The target is the UPF0735 ACT domain-containing protein Helmi_18680 from Heliobacterium modesticaldum: MNDGGKRFYLVDGDILPEAILKTALVNEMLAKGEVTKVSEAVEKVGLSRSAYYKYKDGVLPFREPGRSNIVSVSLLLEHHPGILSRVLNTVAAMEGNILTINQSVPEKGLAPVAFVLDRSRMSVDLPRLLAELRQLTGVRSAQLVGSEEE

The starting design is a 74-residue minibinder: GPLTIKEKSAIMKAADALAEDNKFNGSFSFSKDGMLVRVFDPKKKKLILELDLKGKADLAEARRKIAEQAKKHQ

Folding the sequences together gives this model.
């Protein structure tokens, strides 16, 4: 939903052309109120006004672009009464917000479960969450899905 | 009042037990104040149970309906 015809990439800043890096600096200076005029900002960083206007809307802060706060986690659960409750409680203790849980019929004693997580307020990163889930009795596997592969 | 995490967990545990005992699918959706529970029989393609809990006042009826379905499918 974030493209509307645009395509964005996450790129190591060390390989970007200098004009792109300077565009990001100008955008930051204006947003912080360090300067109020584009002409002043571009002069300070050594960027032409035409280059700035060419790139300004295509350069966004790293913290925003391409990161989804909504992720899917896949679990493979052994038959243990109450294991879904323990999963919910564990995620809630880390301030993760589970939106949905879908449990499939067990096959050979193992039930696939998928849950959708809003991690925007979560107190730990995803690797820590997955590690905590894997430590719960009855959790055979836990892995991130949905937001990566297509 | 809004459902607590403990209350949501308890309802989910009861509905999940119903689903596991009978080879049904369970689906749970959570909001700030409440939860939606669906239990579905994939063989018959039939909804067995649907509970829309908006707050604590819905807990007693939700538990009763889960127990009723568990008894019905023993």
């Amino acid at each position: 939903m974030n493209d509307g015809g645009k395509r964005f990439y996450l790129v190591d800043g060390d390989i970007l052309p200098e004009a792109i890096l300077k565009t990001a600096l100008v955008n930051e200076m204006l947003a912080k109120g360090e300067v109020t005029k584009v002409s002043e900002a571009v002069e300070k960083v050594g960027l032409s006004r035409s280059a700035y206007y060419k790139y300004k809307d295509g350069v966004l802060p790293f913290r925003e672009p391409g990161r989804s706060n909504i992720v899917s986690v896949s679990l493979l659960l052994e038959h243990h009464p109450g294991i879904l409750s323990r999963v919910l409680n564990t995620v809630a203790a880390m301030e993760g917000n589970i939106l949905t849980i879908n449990q499939s019929v067990p096959e050979k004693g193992l039930a696939p479960v998928a849950f959708v997580l809003d991690r925007s307020r979560m107190s730990v990163d995803l690797p820590r969450l997955l590690a905590e889930l894997r430590q719960l009795t009855g959790v055979r596997s836990a892995q991130l899905v949905g937001s990566e592969e297509e | 009042g809004p459902l607590t995490i403990k209350e949501k967990s308890a309802i989910m545990k009861a509905a999940d037990a119903l689903a596991e005992d009978n080879k049904f699918n369970g689906s749970f959706s959570f909001s700030k104040d409440g939860m939606l529970v669906r239990v579905f029989d994939p063989k018959k393609k039939k909804l067995i149970l649907e509970l829309d809990l908006k707050g604590k006042a819905d807990l007693a009826e939700a538990r009763r309906k889960i127990a009723e379905q568990a008894k019905k499918h023993q």

The site combines a target helix running from Gly82 to Ala92, a strand from Ile98 to Gln103, and loops at His79 to Pro81 and Ser104 to Pro106. The binder lays its first helix along the target helix and pairs its first strand with the target strand through backbone hydrogen bonds. Throughout, residues numbered 79 or higher are the target's, and lower numbers are the binder's.

All structures and binding effects here are computed, not measured. Each trial is compared with the parent sequence, meaning the best design up to that point.

Trial 1 changes alanine 10 to glycine and glycine 26 to valine. Ala10 has no lasting contact with the target, while Gly26 pairs with the backbone of target Gln103. Predicted binding is about the same, and neither substitution is kept. Gly10 also stays out of the interface, and Val26 adds side-chain contact with Gln103, to no net benefit.

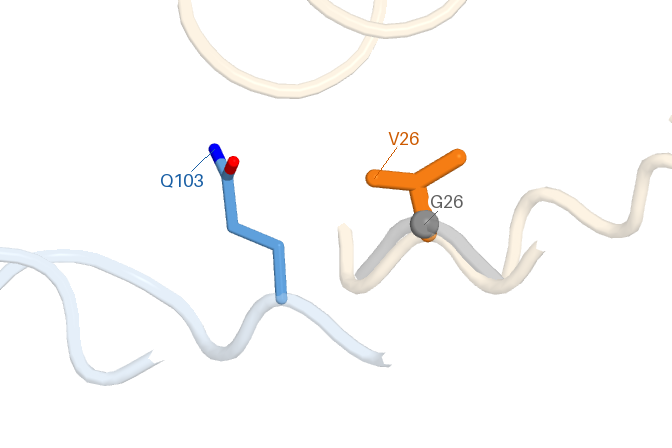
Glycine 26 to valine beside target Gln103, with the old residue gray, the new one orange and the target blue. Only one of the repeated predictions is pictured each time, with dashes for its possible hydrogen bonds; the text follows the consensus of the predictions, so the two can differ.

Trial 2 changes glycine 26 to glutamine, at the same backbone pairing with Gln103. The prediction hardly moves, so the parent sequence stands. Gln26 gains a further hydrogen bond to Gln103, but binder Ser27 loses its bond to Asn102, and such small shifts may cancel.

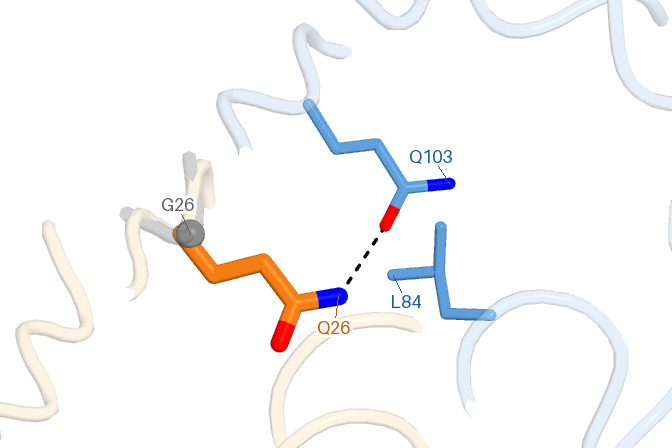
Glycine 26 to glutamine, with target Leu84 and Gln103.

Trial 3 changes glycine 26 to isoleucine, again opposite Gln103. This variant comes out slightly ahead in the prediction and becomes the parent sequence. Ile26 retains the pairing and rests against Gln103. Side chains branched near the backbone suit strands, which may help, though the similar valine brought no gain alongside Gly10.

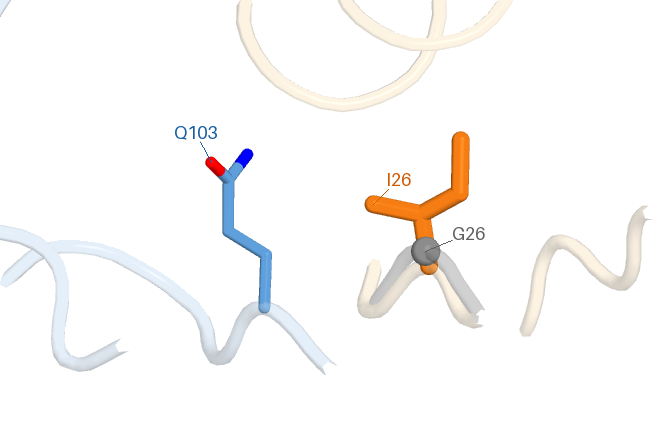
Glycine 26 to isoleucine, next to target Gln103.

Trial 4 combines serine 27 to isoleucine with phenylalanine 30 to tryptophan. Ser27 touches target Asn102, while Phe30 sits among Leu88, Ile98 and Ile101 and pairs with the backbone of Leu99. The result is a far poorer predicted binder and is discarded. It has no reliable placement on the target. Tryptophan may be too bulky for that hydrophobic patch, but either substitution could be responsible.

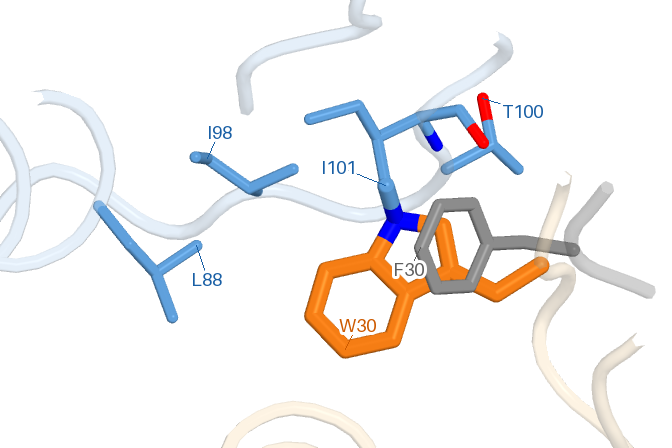
Phenylalanine 30 to tryptophan near target Leu88, Ile98 and Ile101, with the old binder overlaid on the new pose.

Trial 5 changes isoleucine 5 to methionine and glutamate 20 to glutamine. Ile5 touches target Leu88 and Ala92, and Glu20 hydrogen-bonds to His79. The variant comes out level in the prediction and is not adopted. Met5 meets the same residues, and Gln20 keeps the bond while leaning on His79, so both seem to fill the old roles.

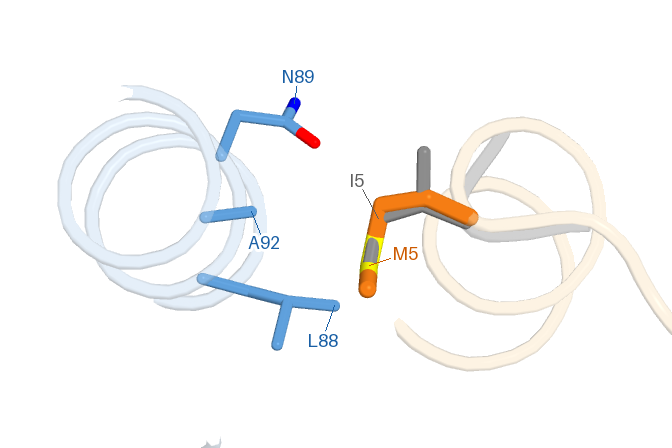
Isoleucine 5 to methionine, with target Leu88, Asn89 and Ala92.

Trial 6 changes lysine 13 to proline, where the binder helix meets target Gly82. This is a better predicted binder, and Pro13 is carried forward. It touches both Gly82 and Ser85, and binder Ser9 now rests against Ser85 too. Proline often disrupts helices because it lacks a backbone amide hydrogen, but here its compact ring may let the two helices fit more closely.

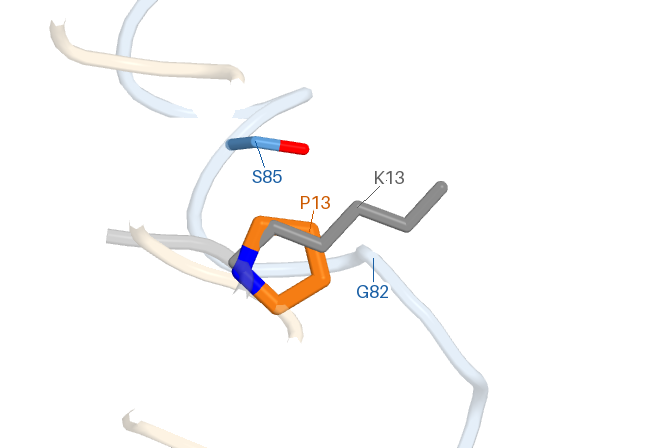
Lysine 13 to proline, against target Gly82 and Ser85.

Trial 7 pairs serine 9 to alanine with isoleucine 26 to valine. Ser9 touches target Ser85 and hydrogen-bonds to Asn89, and Ile26 lies against Gln103. Predicted binding is essentially unchanged, so the parent sequence stays. Val26 preserves the strand contacts, while Ala9 remains on Ser85 without the Asn89 bond, suggesting that this bond is dispensable.

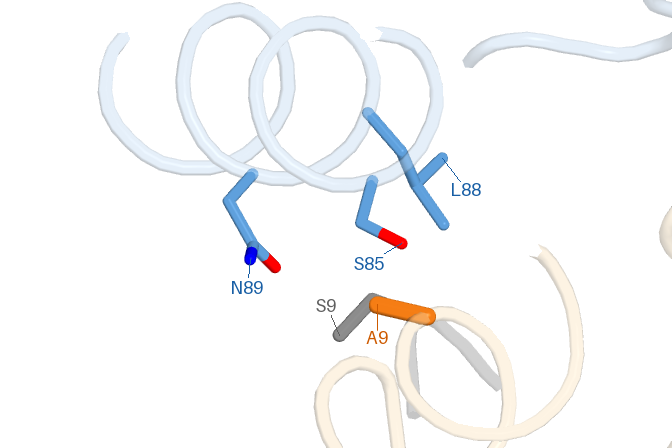
Serine 9 to alanine, with target Ser85, Leu88 and Asn89.

Trial 8 changes phenylalanine 30 to tyrosine, adding a hydroxyl to the ring that meets target Leu88, Ile98 and Ile101. The variant comes out far behind in the prediction and is dropped. No dependable bound structure emerges. A likely reason is that the hydroxyl finds neither room nor a hydrogen-bond partner among these nonpolar side chains.

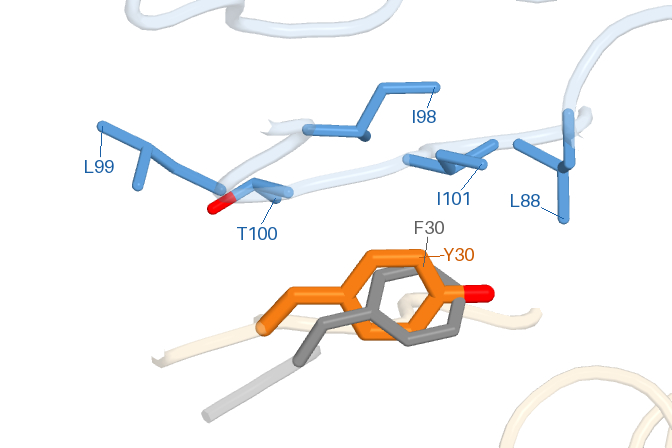
Phenylalanine 30 to tyrosine, with target Leu88 and the strand from Ile98 to Ile101.

Trial 9 changes proline 13 to methionine and phenylalanine 28 to glutamine. Pro13 touches target Gly82 and Ser85, while Phe28 meets Ile101 through both backbone and side chain. The pair makes a much poorer predicted binder and is set aside. Its position on the target is uncertain. Losing proline's fit could contribute, as could placing a polar amide beside Ile101.

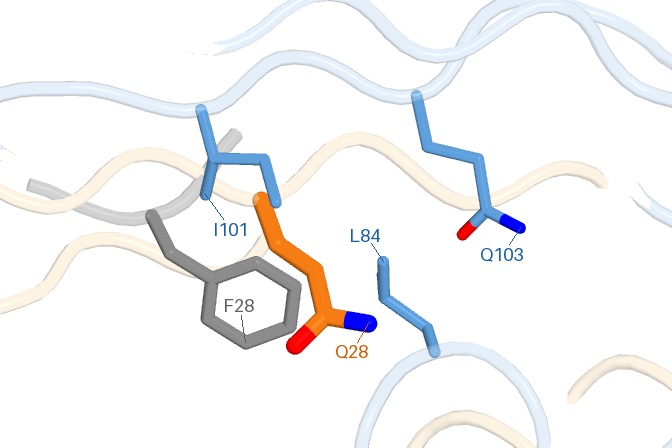
Phenylalanine 28 to glutamine, near target Leu84, Ile101 and Gln103.

Trial 10 changes methionine 12 to valine. Met12 spans Leu84, Ser85 and Leu88 on the target helix. Valine comes out behind in the prediction, so methionine stays. Val12 reaches only Leu84, probably because it is too short to cover this largely hydrophobic surface.

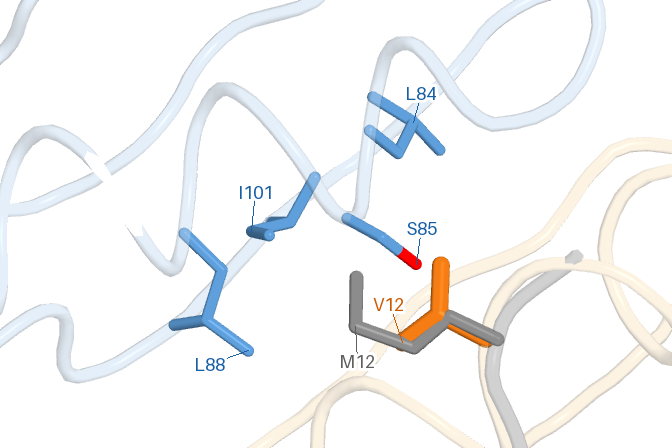
Methionine 12 to valine, with target Leu84, Ser85, Leu88 and Ile101.

Trial 11 changes isoleucine 26 to methionine and phenylalanine 28 to isoleucine. The old residues lie against target Gln103 and Ile101, respectively. There is little difference in predicted binding, and neither substitution is retained. Both backbone pairings survive and Met26 still touches Gln103, although Ile28 gives up the side-chain contact with Ile101. An aromatic ring therefore seems optional at position 28.

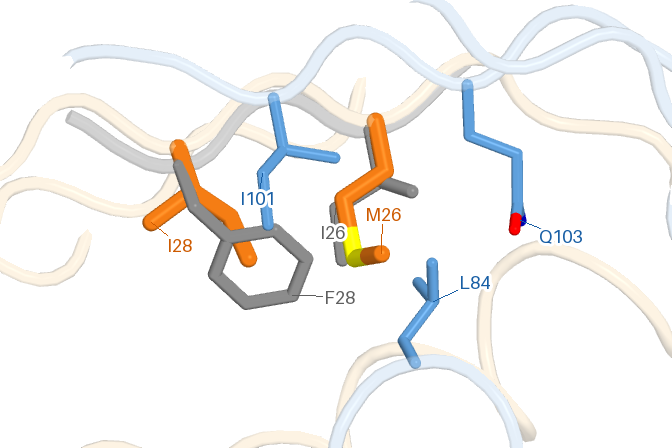
Isoleucine 26 to methionine and phenylalanine 28 to isoleucine, with target Leu84, Ile101 and Gln103.

Trial 12 changes serine 9 to histidine, at the contact with target Ser85 and Asn89. The prediction puts this variant far behind, and Ser9 remains. The complex cannot be modelled with confidence. Since alanine is tolerated here, the histidine ring plausibly crowds the space between the helices.

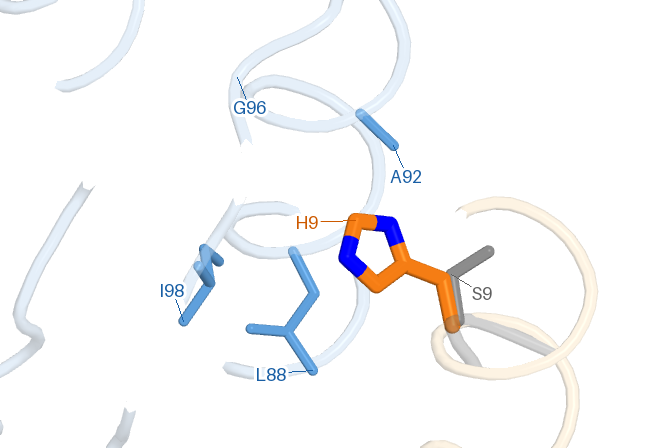
Serine 9 to histidine near target Leu88, Ala92, Gly96 and Ile98, with the old binder overlaid on the new pose.

Trial 13 changes phenylalanine 30 to valine, within the patch formed by target Leu88, Ile98 and Ile101. It gives a far poorer predicted binder, which is not kept. There is no trustworthy arrangement to inspect, but valine presumably leaves much of the ring's space empty. Being hydrophobic does not appear to be enough here.

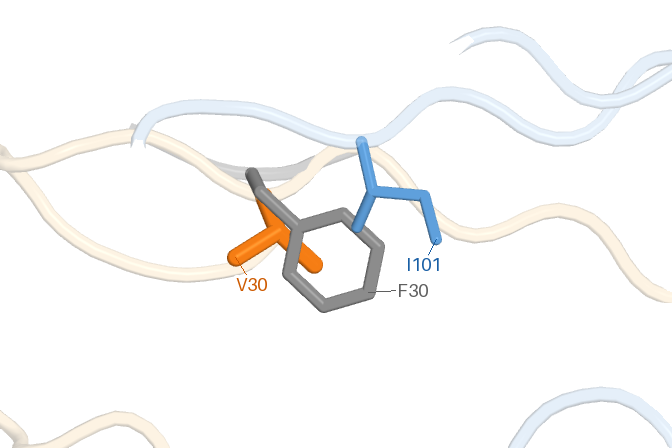
Phenylalanine 30 to valine near target Ile101, with the old binder overlaid on the new pose.

Trial 14 changes isoleucine 26 to alanine, shortening the side chain that rests on target Gln103. The two are about even in the prediction, and Ile26 stays. Ala26 keeps only the backbone pairing, which suggests that side-chain packing at this position contributes little.

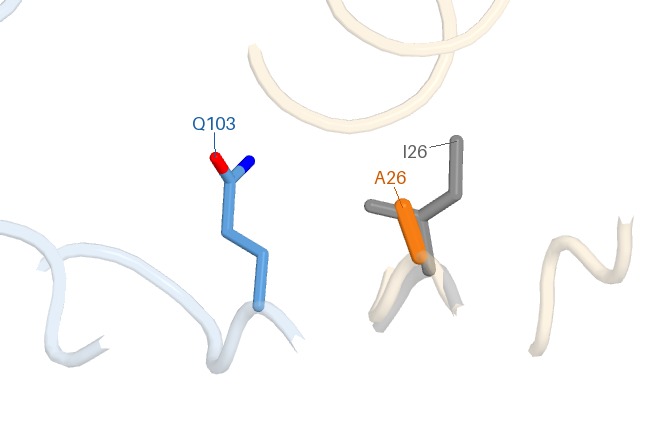
Isoleucine 26 to alanine, opposite target Gln103.

Trial 15 changes methionine 12 to leucine, facing target Leu84, Ser85 and Leu88. The leucine variant is a poorer predicted binder and is left behind. Leu12 touches both target leucines but misses Ser85. That contact also disappears without penalty in trials 7, 11 and 14, so it does not explain the result. Methionine's flexible, unbranched chain may simply fit better.

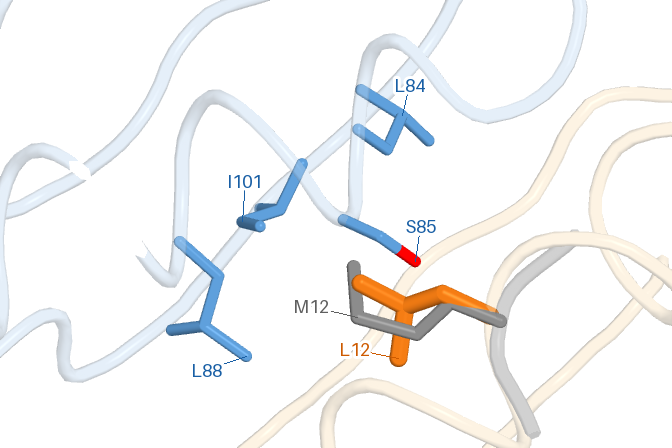
Methionine 12 to leucine, among target Leu84, Ser85, Leu88 and Ile101.

Trial 16 changes serine 9 to glutamine, replacing the residue that touches target Ser85 and bonds to Asn89. It comes out far behind in the prediction, and the parent sequence holds. Gln9 still bonds to Asn89 but leaves Ser85. Binder Ile5 also loses Ala92, and Met12 loses Leu84 and Ser85, as though the longer side chain wedges the helices apart.

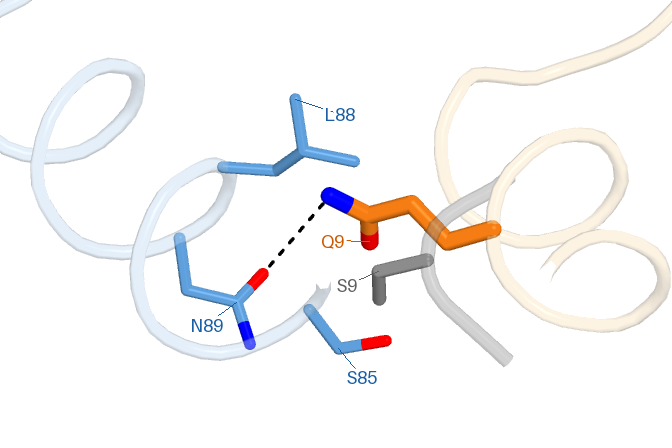
Serine 9 to glutamine, with target Ser85, Leu88 and Asn89.

Trial 17 combines methionine 12 to tyrosine with aspartate 16 to valine. Met12 covers target Leu84, Ser85 and Leu88, while Asp16 touches Leu84 and hydrogen-bonds to Gln103. This much poorer predicted binder is discarded. It settles into no convincing position. Tyrosine may be too large, and valine's side chain cannot hydrogen-bond, but the two effects cannot be separated.

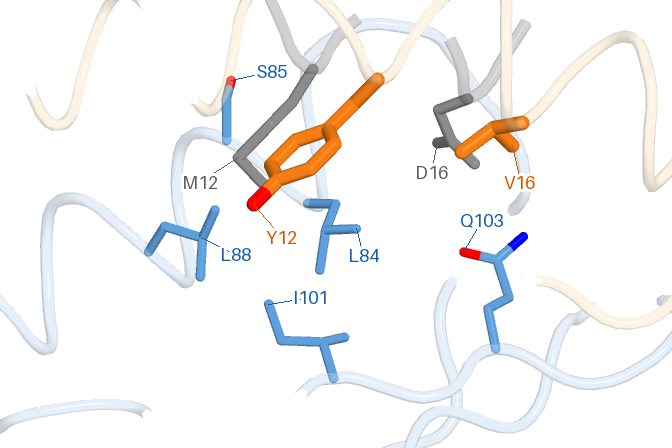
Methionine 12 to tyrosine and aspartate 16 to valine, with target Leu84, Ser85, Leu88, Ile101 and Gln103.

Trial 18 changes glutamate 20 to leucine and asparagine 25 to threonine. Glu20 hydrogen-bonds to target His79 and Gln103, and Asn25 to the backbone of Val105. The variant comes out ahead in the prediction, and both substitutions are kept. Leu20 makes a backbone hydrogen bond with His79 and nestles among His79, His80, Pro81 and Pro106. Thr25 rests on Ser104, and binder Asp16 and Ala17 now reach Pro81. Broader packing against the loops probably outweighs the lost polar bonds, though neither substitution can be credited alone.

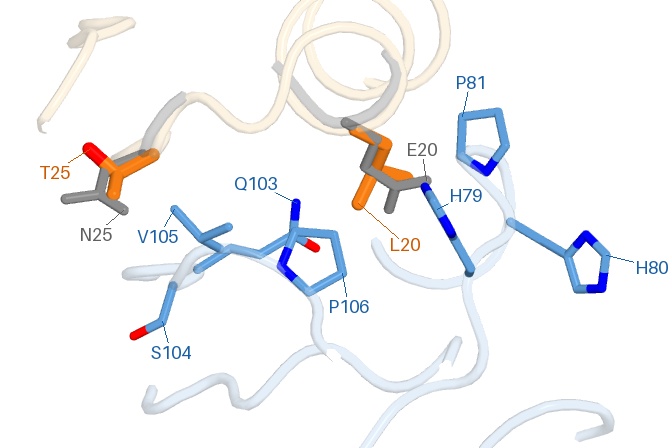
Glutamate 20 to leucine and asparagine 25 to threonine, with target His79 to Pro81 and Gln103 to Pro106.

The best design overall carries Pro13, Leu20, Thr25 and Ile26, and it is a far better predicted binder than the start, with a confidently modelled interface.

Its sequence is: GPLTIKEKSAIMPAADALALDNKFTISFSFSKDGMLVRVFDPKKKKLILELDLKGKADLAEARRKIAEQAKKHQ

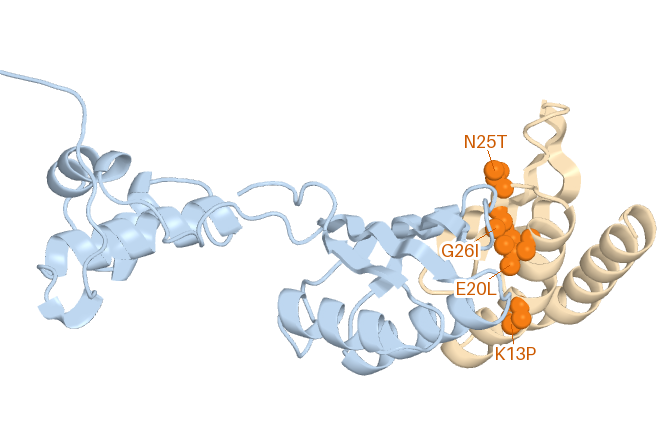
The whole final complex, with the target pale blue, the binder pale orange and side chains that differ from the start as orange spheres.

The predictions favor a binder that pairs a strand with target Leu99, Ile101 and Gln103 while holding a helix close to the target helix. Two hydrophobic binder residues anchor this arrangement. Position 30 prefers phenylalanine against Leu88, Ile98 and Ile101, and position 12 prefers methionine across Leu84 and Leu88. Between the helices, the predictions favor serine or alanine at position 9 and proline at position 13. At the target loops, they favor Leu20 together with Thr25.

Other positions are more forgiving. Binder position 26 accepts varied side chains, with isoleucine only slightly ahead of glycine. In paired substitutions, position 5 accepts methionine and position 28 accepts isoleucine.

The changes to avoid for predicted binding are larger side chains at position 9, tyrosine or valine at position 30, and valine or leucine at position 12. Tryptophan at 30, glutamine at 28 and tyrosine at 12 are also suspect, though each appears only alongside another substitution. Across this site, the predictions seem to reward a close fit more than any single side-chain hydrogen bond.